Scientist: The target is a secreted protein from Streptomyces: MRAKIIHGLAAAAMLAVPLTAGTASAAAPAASRTIAAPQGCTHWYLYNKEGTTEGYICGYYATGWVRDDRADGRCPFTRFYTWDDEVVDGPLVGPKGTVKNFTVYAPNGGQFLGYASIKWASC

The starting binder is an antibody Fv: VH: EVQLLESGGGLVQPGGSLRLSCAASGLFAEYAAETWVRQAPGKGLEWVSGIFVIINETYYADSVKGRFTISRDNSKNTLYLQMNSLRAEDTAVYYCAKKGSIGDKRIYWGQGTLVTVSS VL: DIQMTQSPSSLSASVGDRVTITCRSSQGIGKYLAWYQQKPEKAPQSLIYAASNLQSGVPSRFSGSGSGTDFTLTISNLQPEDFATYYCQQRRSLPRTFGGGTKVEIK

Backbone model:
Amino acid sequence: MRAKIIHGLAAAAMLAVPLTAGTASAAAPAASRTIAAPQGCTHWYLYNKEGTTEGYICGYYATGWVRDDRADGRCPFTRFYTWDDEVVDGPLVGPKGTVKNFTVYAPNGGQFLGYASIKWASC
Amino acid sequence: EVQLLESGGGLVQPGGSLRLSCAASGLFAEYAAETWVRQAPGKGLEWVSGIFVIINETYYADSVKGRFTISRDNSKNTLYLQMNSLRAEDTAVYYCAKKGSIGDKRIYWGQGTLVTVSS
Amino acid sequence: DIQMTQSPSSLSASVGDRVTITCRSSQGIGKYLAWYQQKPEKAPQSLIYAASNLQSGVPSRFSGSGSGTDFTLTISNLQPEDFATYYCQQRRSLPRTFGGGTKVEIK
């Protein structure tokens, strides 16, 4: 088993558009900032009845946010996929109105496909 | 039960064409690459082509690029390999392969179909 | 393309022996290496994924190790049913290249 190394080099401020975290219901992350997509990254913006998620997939990592949009015991999360047919899931988020920023890494030094899904699980 | 079944192999003259099929049954990961691998008689394994359906991207070994086309019919859960401008060196057993469902780390292989290219 | 150099190309050993097969990639592939066993006239079957993880149902006498560019498959206590050809494959990038294979013959 290999632990991911999250050193000062993995700080979200180096790689990500800052995302707002909050408890305000219906509040979307601030869209007032205009930032070009990072070079060589794929942007995602996804929603379903349970939540909304947005961010960038940049080869060996993905970084973004997820928000719970519905108070029904279902917590949304973002699902990512690698070139070796692996699945990597971002964090579950709840209750309604909560936003969670995240960064996930492809395992074993691998790379993500430029594709994400929004899913949910009971929570 | 998870199963892959190849068909469409046969004897063909150089310059000819064949289309191989690989019918899948059981649970497979839809996000996983679907691939063709070949093995010439008495030789090793050679990766030929792959498709990632969820990103709509196809990939080919240099030895077949421009002559072979991989495709998928989602309604029939069937993978295809269209082989054009066949050469003697394309003679091989052709296998399809795909990873099983999300909790299954195994790559499943079909039994293979023989393509013979000779005059 | 990432080249995979596998050695030896063949070996002969006795039942009960320990044999080692090596595989080297031309570029770093992390742990994205698989091992397959192929018996005559049969399709390949998965043995090891991610360099060191045994597939379900594979006997514990098989083991894999390595990371980066240098990898090994080890068979302890070689059995008659282990007569086969073994292939490594890098799975980090496309095309997913195979090693040249190692034929294991039982004396």
């Amino acid at each position: 088993m290999r632990a991911k190394i999250i050193h000062g080099l993995a700080a979200a401020a180096m790689l990500a558009v800052p995302l707002t975290a909050g408890t305000a219901s219906a509040a979307a992350p601030a869209a007032s900032r205009t930032i070009a997509a990072p070079q060589g990254c794929t942007h995602w913006y996804l929603y379903n009845k349970e939540g909304t998620t947005e961010g960038y997939i940049c080869g060996y990592y993905a970084t973004g946010w997820v928000r719970d949009d519905r108070a029904d015991g279902r917590c949304p999360f973002t699902r990512f996929y690698t070139w070796d047919d692996e699945v990597v899931d971002g964090p579950l988020v709840g209750p309604k109105g909560t936003v969670k920023n995240f960064t996930v890494y492809a395992p074993n030094g691998g790379q993500f496909l430029g594709y994400a899904s929004i899913k949910w699980a009971s929570c | 039960e998870v199963q892959l079944l190849e068909s469409g192999g046969g004897l063909v003259q150089p310059g000819g064409s064949l289309r191989l099929s690989c019918a899948a049954s059981g649970l497979f990961a839809e996000y996983a690459a679907e691939t063709w691998v070949r093995q010439a008689p008495g030789k090793g394994l050679e990766w030929v082509s792959g498709i990632f359906v969820i990103i709509n991207e196809t990939y080919y070994a240099d030895s077949v690029k421009g002559r072979f086309t991989i495709s998928r019919d989602n309604s029939k859960n069937t993978l295809y390999l269209q082989m054009n401008s066949l050469r003697a060196e394309d003679t091989a057993v052709y296998y399809c392969a795909k990873k099983g469902s999300i909790g299954d780390k195994r790559i499943y292989w079909g039994q293979g179909t023989l393509v013979t290219v000779s005059s | 393309d990432i080249q995979m150099t596998q050695s030896p190309s063949s070996l002969s050993a006795s039942v009960g022996d320990r044999v080692t097969i090596t595989c080297r990639s031309s570029q770093g592939i992390g742990k994205y290496l698989a091992w397959y066993q192929q018996k005559p006239e049969k399709a390949p079957q998965s043995l090891i994924y991610a360099a060191s993880n045994l597939q379900s149902g594979v006997p514990s006498r098989f083991s894999g190790s390595g990371s980066g560019t240098d990898f090994t498959l080890t068979i302890s206590n070689l059995q008659p049913e282990d007569f086969a050809t073994y292939y490594c494959q890098q799975r980090r990038s496309l095309p997913r290249t195979f090693g040249g294979g190692t034929k294991v013959e039982i004396k």

Where does it sit?

Colleague: On strands and loops around Trp83 and the acidic run Asp84, Asp85 and Glu86, extending to the Asn108 loop. Structures and outcomes alike are computed, each effect coming from a comparison of predicted interfaces rather than a measurement. Numbering is sequential along each chain; H: and L: mark the binder's heavy and light chains, and unprefixed residues are the target's.

Scientist: What does the first round, H:Tyr59Asn + H:Ile102Leu, do?

Colleague: H:Tyr59 rests against Trp83, and H:Ile102 against Val87. Predicted binding is weaker, so the start remains the incumbent. Leucine still reaches Val87, but asparagine makes no lasting contact, suggesting that lost aromatic packing is the cost.

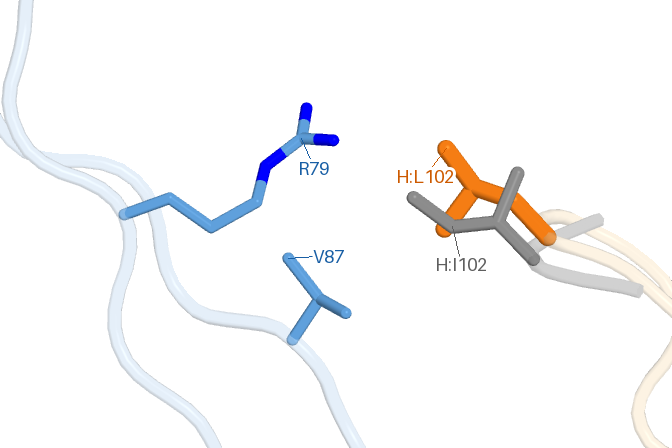
H:Ile102Leu beside Arg79 and Val87, with the old side chain gray, the new one orange and target residues blue. Each close-up shows one of several predicted models, with close polar atoms joined by dashes; the description keeps to bonds found in a majority of the models.

Scientist: And H:Phe52Arg + L:Arg92Phe?

Colleague: H:Phe52 contacts Trp83 and Leu113, while L:Arg92 hydrogen-bonds to the Gly109 backbone. The modelled interface improves, and both replacements carry forward. H:Arg52 keeps those neighbours, adding a hydrogen bond to Trp83's backbone and a salt bridge to Asp85. L:Phe92 lies against Gly110 and Gln111, and L:Arg96 takes over L:Arg91's bridge to Asp85. Charge pairing and loop packing may both help, but neither replacement is isolated.

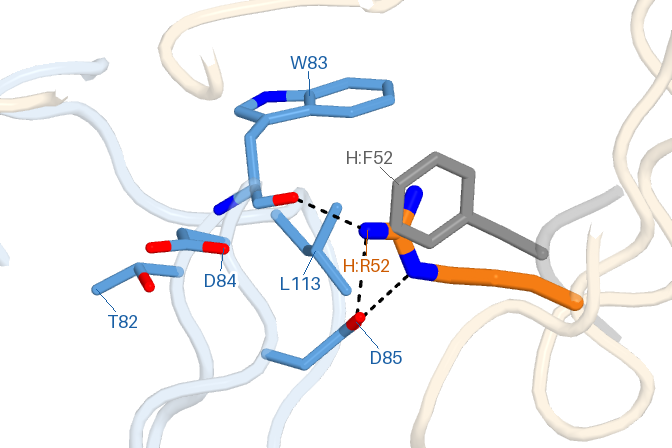
H:Phe52Arg with Trp83, Asp85 and Leu113.

Scientist: What about H:Ile102Leu + L:Arg96Pro?

Colleague: H:Ile102 touches Val87; L:Arg96 bonds to Trp83's backbone and pairs with Asp85. The modelled interface deteriorates, and the pair is dropped. Leucine retains Val87, whereas proline can supply neither of arginine's interactions, the likelier cause.

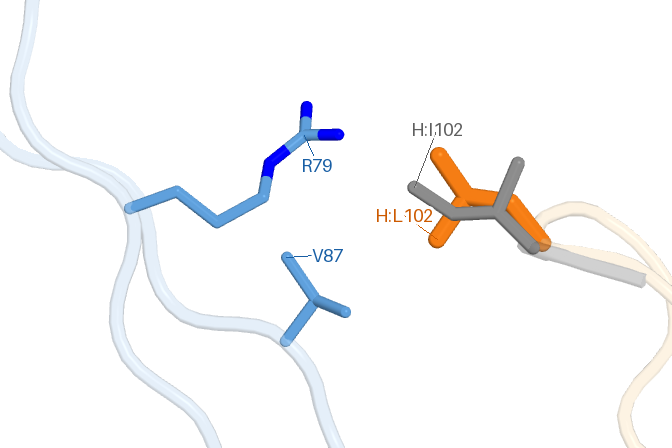
H:Ile102Leu near Arg79 and Val87, with the old binder overlaid on the new pose.

Scientist: How does H:Tyr31Trp + H:Ile55Asp fare?

Colleague: H:Tyr31 nestles among Tyr81, Asp85 and Val87, and H:Ile55 meets Tyr115. The incumbent stays, as predicted binding is weaker. Aspartate hydrogen-bonds to Tyr115, but tryptophan loses the tyrosine's contacts, and H:Ala32 and H:Ala33 let go of Asp85. Perhaps the larger ring displaces that binder loop.

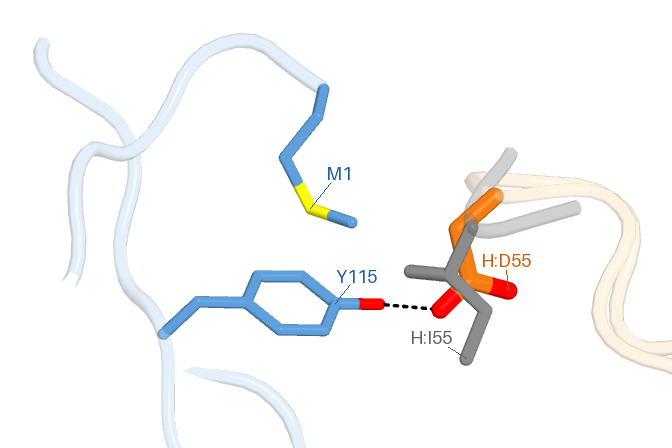
H:Ile55Asp near Met1 and Tyr115, with the old binder overlaid on the new pose.

Scientist: What follows from L:Phe92Gly + L:Leu94Phe?

Colleague: L:Phe92 covers Gly110 and Gln111, and L:Leu94 leans on Trp83. Predicted binding is about the same, so neither is kept. Glycine only grazes Trp83, while the new phenylalanine packs against it. New contacts between L:Tyr32 and Thr82 may offset the lost loop packing.

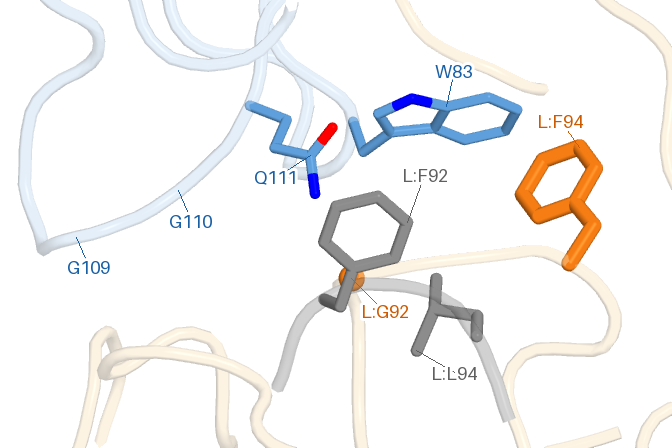
L:Phe92Gly + L:Leu94Phe with Trp83, Gly110 and Gln111.

Scientist: And H:Ile102Arg + L:Tyr32Thr?

Colleague: H:Ile102 sits on Val87. L:Tyr32 spans Asp84, Glu86 and Pro107 through Gly110, hydrogen-bonding to Glu86 and Pro107's backbone. Predicted binding is stronger, making this the incumbent. Arginine keeps Val87 and bridges to Asp89, despite nearby Arg79's like charge. Threonine touches just Asp84 and Asn108, while H:Lys105 now pairs with Glu86 and L:Ala50 reaches Asn108. The smaller residue plausibly makes room for them.

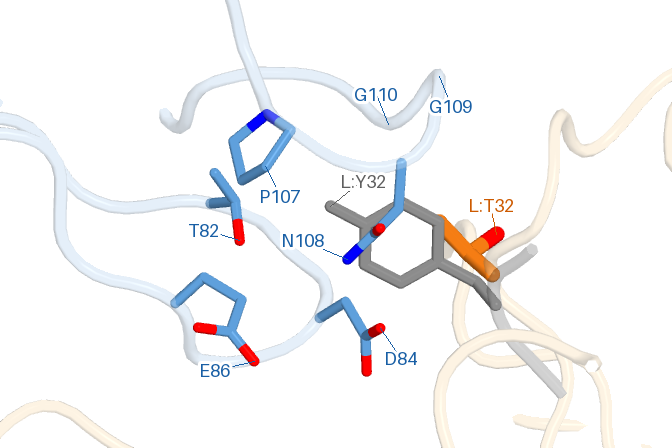
L:Tyr32Thr with Asp84, Glu86, Pro107 and Asn108.

Scientist: What does L:Ile29Glu + L:Ser93Asp do?

Colleague: L:Ile29 only brushes Asn108 and Gly109, as L:Ser93 does Trp83. The modelled interface deteriorates, so both are discarded. Glutamate skims Tyr60 and Gly109, and aspartate finds no stable partner. The contacts explain little, though added negative charge may be unwelcome near this acidic site.

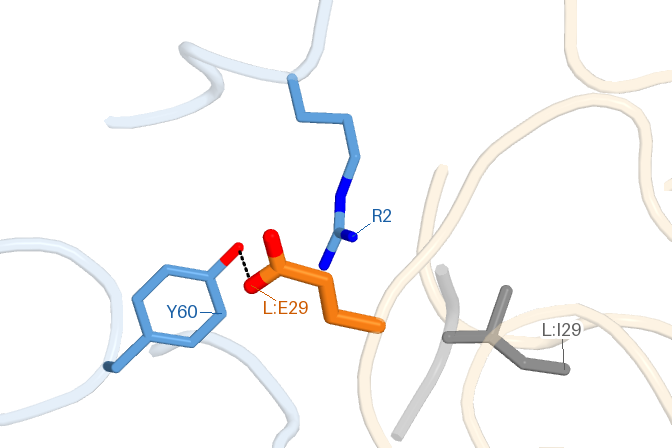
L:Ile29Glu with Arg2 and Tyr60.

Scientist: How about H:Ala32Asn + L:Ala50Thr?

Colleague: These alanines touch Asp85 and Asn108, respectively. The modelled interface holds roughly level, and the incumbent stands. Both replacements keep the same partners, suggesting room for somewhat larger polar groups without a reward.

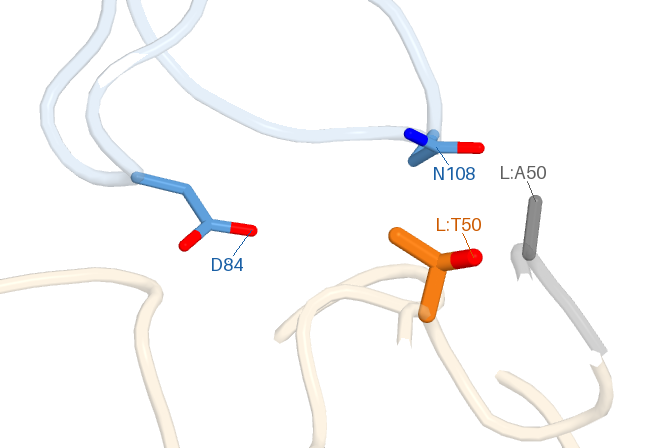
L:Ala50Thr with Asp84 and Asn108.

Scientist: What happens in the round with H:Ala32Arg + H:Arg102Tyr?

Colleague: H:Ala32 contacts Asp85, and H:Arg102 engages Val87 and Asp89. Predicted binding hardly changes, so neither is adopted. H:Arg32 touches Asp85 without a salt bridge. Tyrosine keeps Val87 but loses Asp89; relief from Arg79's repulsion, or new bridges from H:Lys99 to Asp84 and Glu86, may compensate.

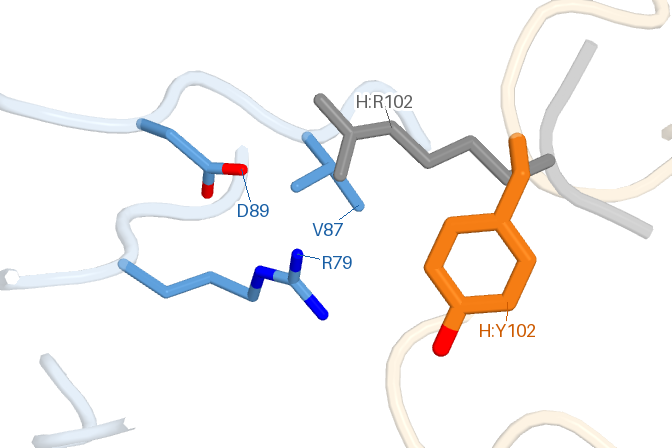
H:Arg102Tyr with Arg79, Val87 and Asp89.

Scientist: And H:Arg52Ile + L:Gly30Pro?

Colleague: H:Arg52 engages Trp83's backbone, Asp85 and Leu113, while L:Gly30 skirts Asn108 and Gly109. The modelled interface is comparable, leaving the incumbent in place. Isoleucine packs against Trp83 and Leu113, and proline against Gly109. Packing can apparently substitute for arginine's polar bonds.

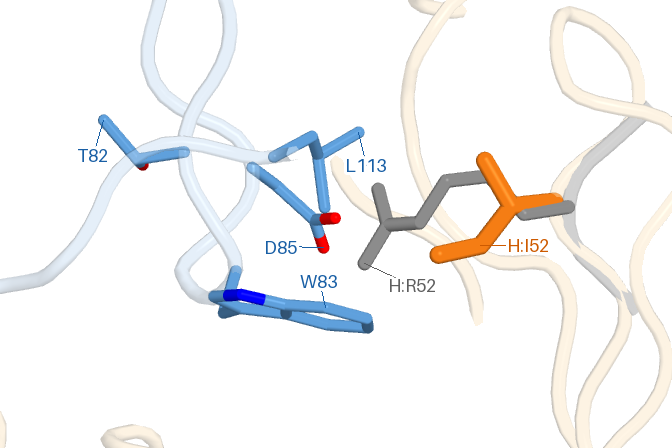
H:Arg52Ile with Trp83, Asp85 and Leu113.

Scientist: What of H:Ala33Leu + H:Ile107Val?

Colleague: H:Ala33 hydrogen-bonds to Asp85 through its own backbone, and H:Ile107 has no persistent target contact. Predicted binding stays similar, and neither is retained. Valine likewise stays clear, and leucine preserves the bond, presumably because it needs no particular side chain.

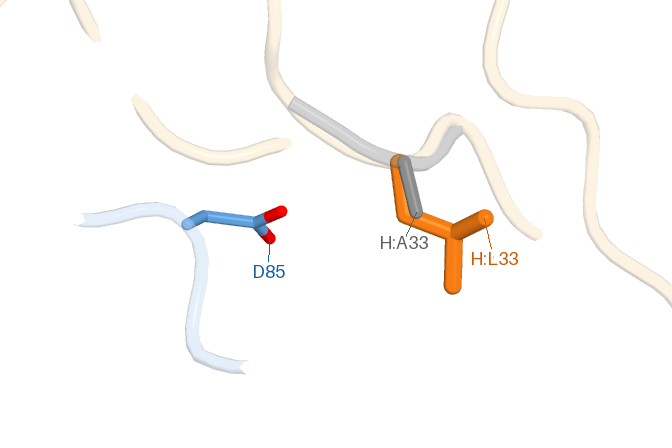
H:Ala33Leu near Asp85, with the old binder overlaid on the new pose.

Scientist: How does H:Arg52Val + H:Arg102Ile compare?

Colleague: These arginines bridge to Asp85 and Asp89 and lie against Leu113 and Val87, respectively. The modelled interface scarcely changes in quality, so the incumbent remains. Valine merely grazes Trp83 and Leu113, and isoleucine keeps Val87. The contacts don't explain why losing both bridges costs so little.

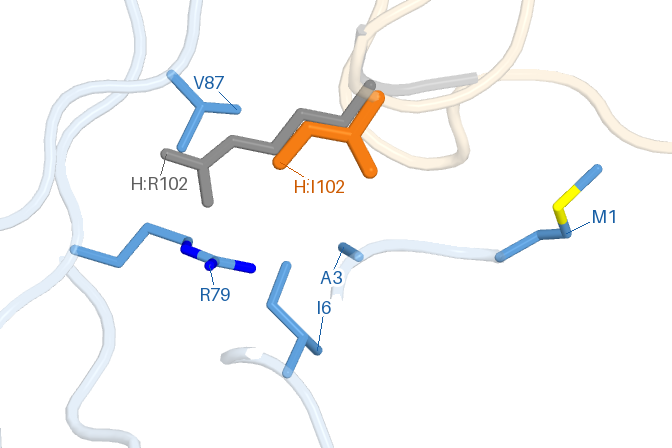
H:Arg102Ile near Arg79 and Val87, with the old binder overlaid on the new pose.

Scientist: And H:Val53Leu + L:Leu94Ala?

Colleague: H:Val53 has no regular target partner, while L:Leu94 meets Trp83. Predicted binding is essentially unchanged, and neither carries forward. H:Leu53 remains uninvolved, and alanine hardly reaches Trp83. A new hydrogen bond from L:Phe92's backbone to Gln111 may balance that loss.

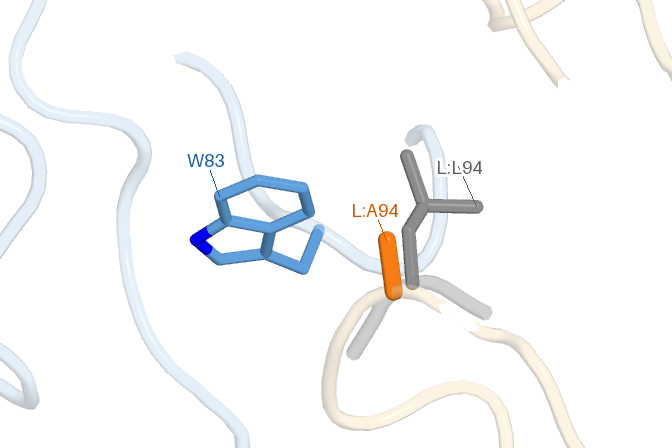
L:Leu94Ala with Trp83.

Scientist: What comes of H:Arg102Ile + L:Gly30Leu?

Colleague: H:Arg102 contacts Val87 and Asp89, and L:Gly30 lightly touches Asn108 and Gly109. Here predicted binding is weaker, and the pair is set aside. Isoleucine keeps only Val87. Leucine reaches Gly109, but L:Thr32 loses Asp84 and Asn108, and L:Phe92 loses Gly110. Since H:Arg102Ile is tolerated in another pairing, leucine's bulk may be unsettling its neighbours.

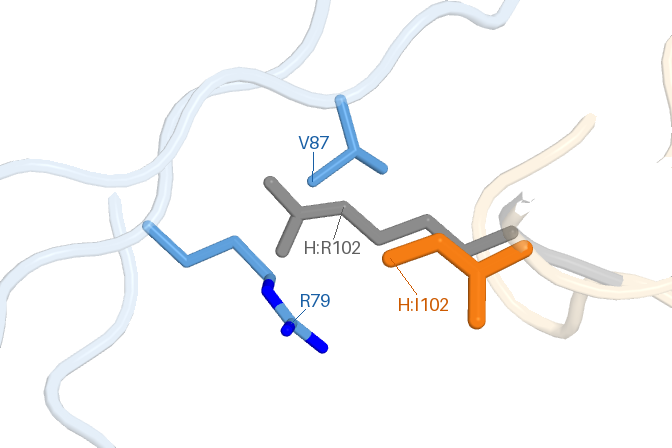
H:Arg102Ile beside Arg79 and Val87, with the old binder overlaid on the new pose.

Scientist: And H:Ala32Arg + H:Arg102Phe?

Colleague: The alanine touches Asp85, the arginine Val87 and Asp89. The modelled interface comes out about even, so the incumbent is kept. H:Arg32 retains Asp85 and phenylalanine retains Val87. H:Lys99 again bridges to Asp84 and Glu86, possibly making up for losing Asp89.

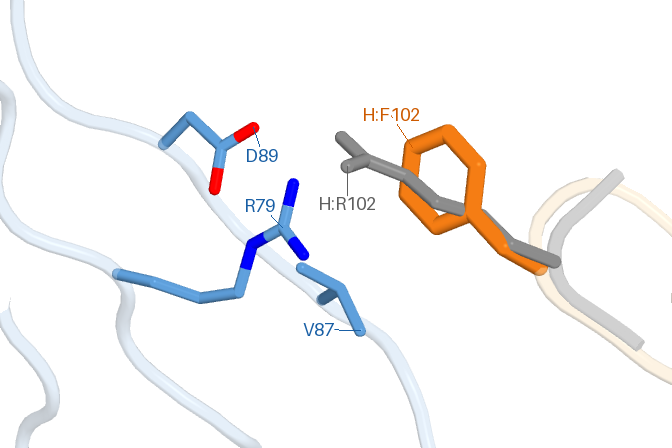
H:Arg102Phe with Arg79, Val87 and Asp89.

Scientist: Which design is best overall?

Colleague: The one carrying H:Phe52Arg + H:Ile102Arg + L:Tyr32Thr + L:Arg92Phe. Its modelled interface is confident and far better than the start's. Its sequence is: VH: EVQLLESGGGLVQPGGSLRLSCAASGLFAEYAAETWVRQAPGKGLEWVSGIRVIINETYYADSVKGRFTISRDNSKNTLYLQMNSLRAEDTAVYYCAKKGSRGDKRIYWGQGTLVTVSS VL: DIQMTQSPSSLSASVGDRVTITCRSSQGIGKTLAWYQQKPEKAPQSLIYAASNLQSGVPSRFSGSGSGTDFTLTISNLQPEDFATYYCQQRFSLPRTFGGGTKVEIK

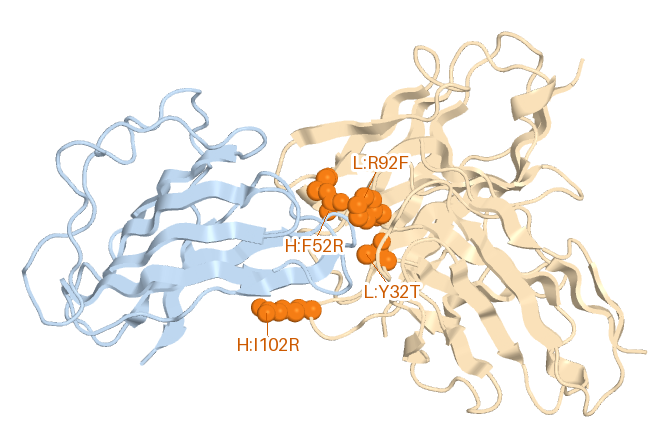
The whole final complex, with the target pale blue, the binder pale orange and side chains that differ from the start as orange spheres.

Scientist: So what does this target want from a binder?

Colleague: The predictions favor positive side chains around the acidic run: L:Arg91 at Asp84 and Asp85, L:Arg96 at Asp85, and H:Lys105 at Glu86. Around these they favor aromatic and nonpolar packing, with H:Tyr31 on Tyr81 and Val87, H:Tyr59 on Trp83, and H:Ile54 and H:Ile55 on Tyr115. Compact L:Thr32 appears to suit the Asn108 loop.

H:Arg52 and H:Arg102 add salt bridges, though nonpolar residues match them in several combinations, and L:Phe92 and L:Leu94 also tolerate change. Because replacements come in pairs, individual blame is uncertain, but the predictions favor avoiding acids at H:Ile55, L:Ile29 and L:Ser93, tryptophan at H:Tyr31, leucine at L:Gly30, and replacements that strip away the contacts of H:Tyr59 or L:Arg96.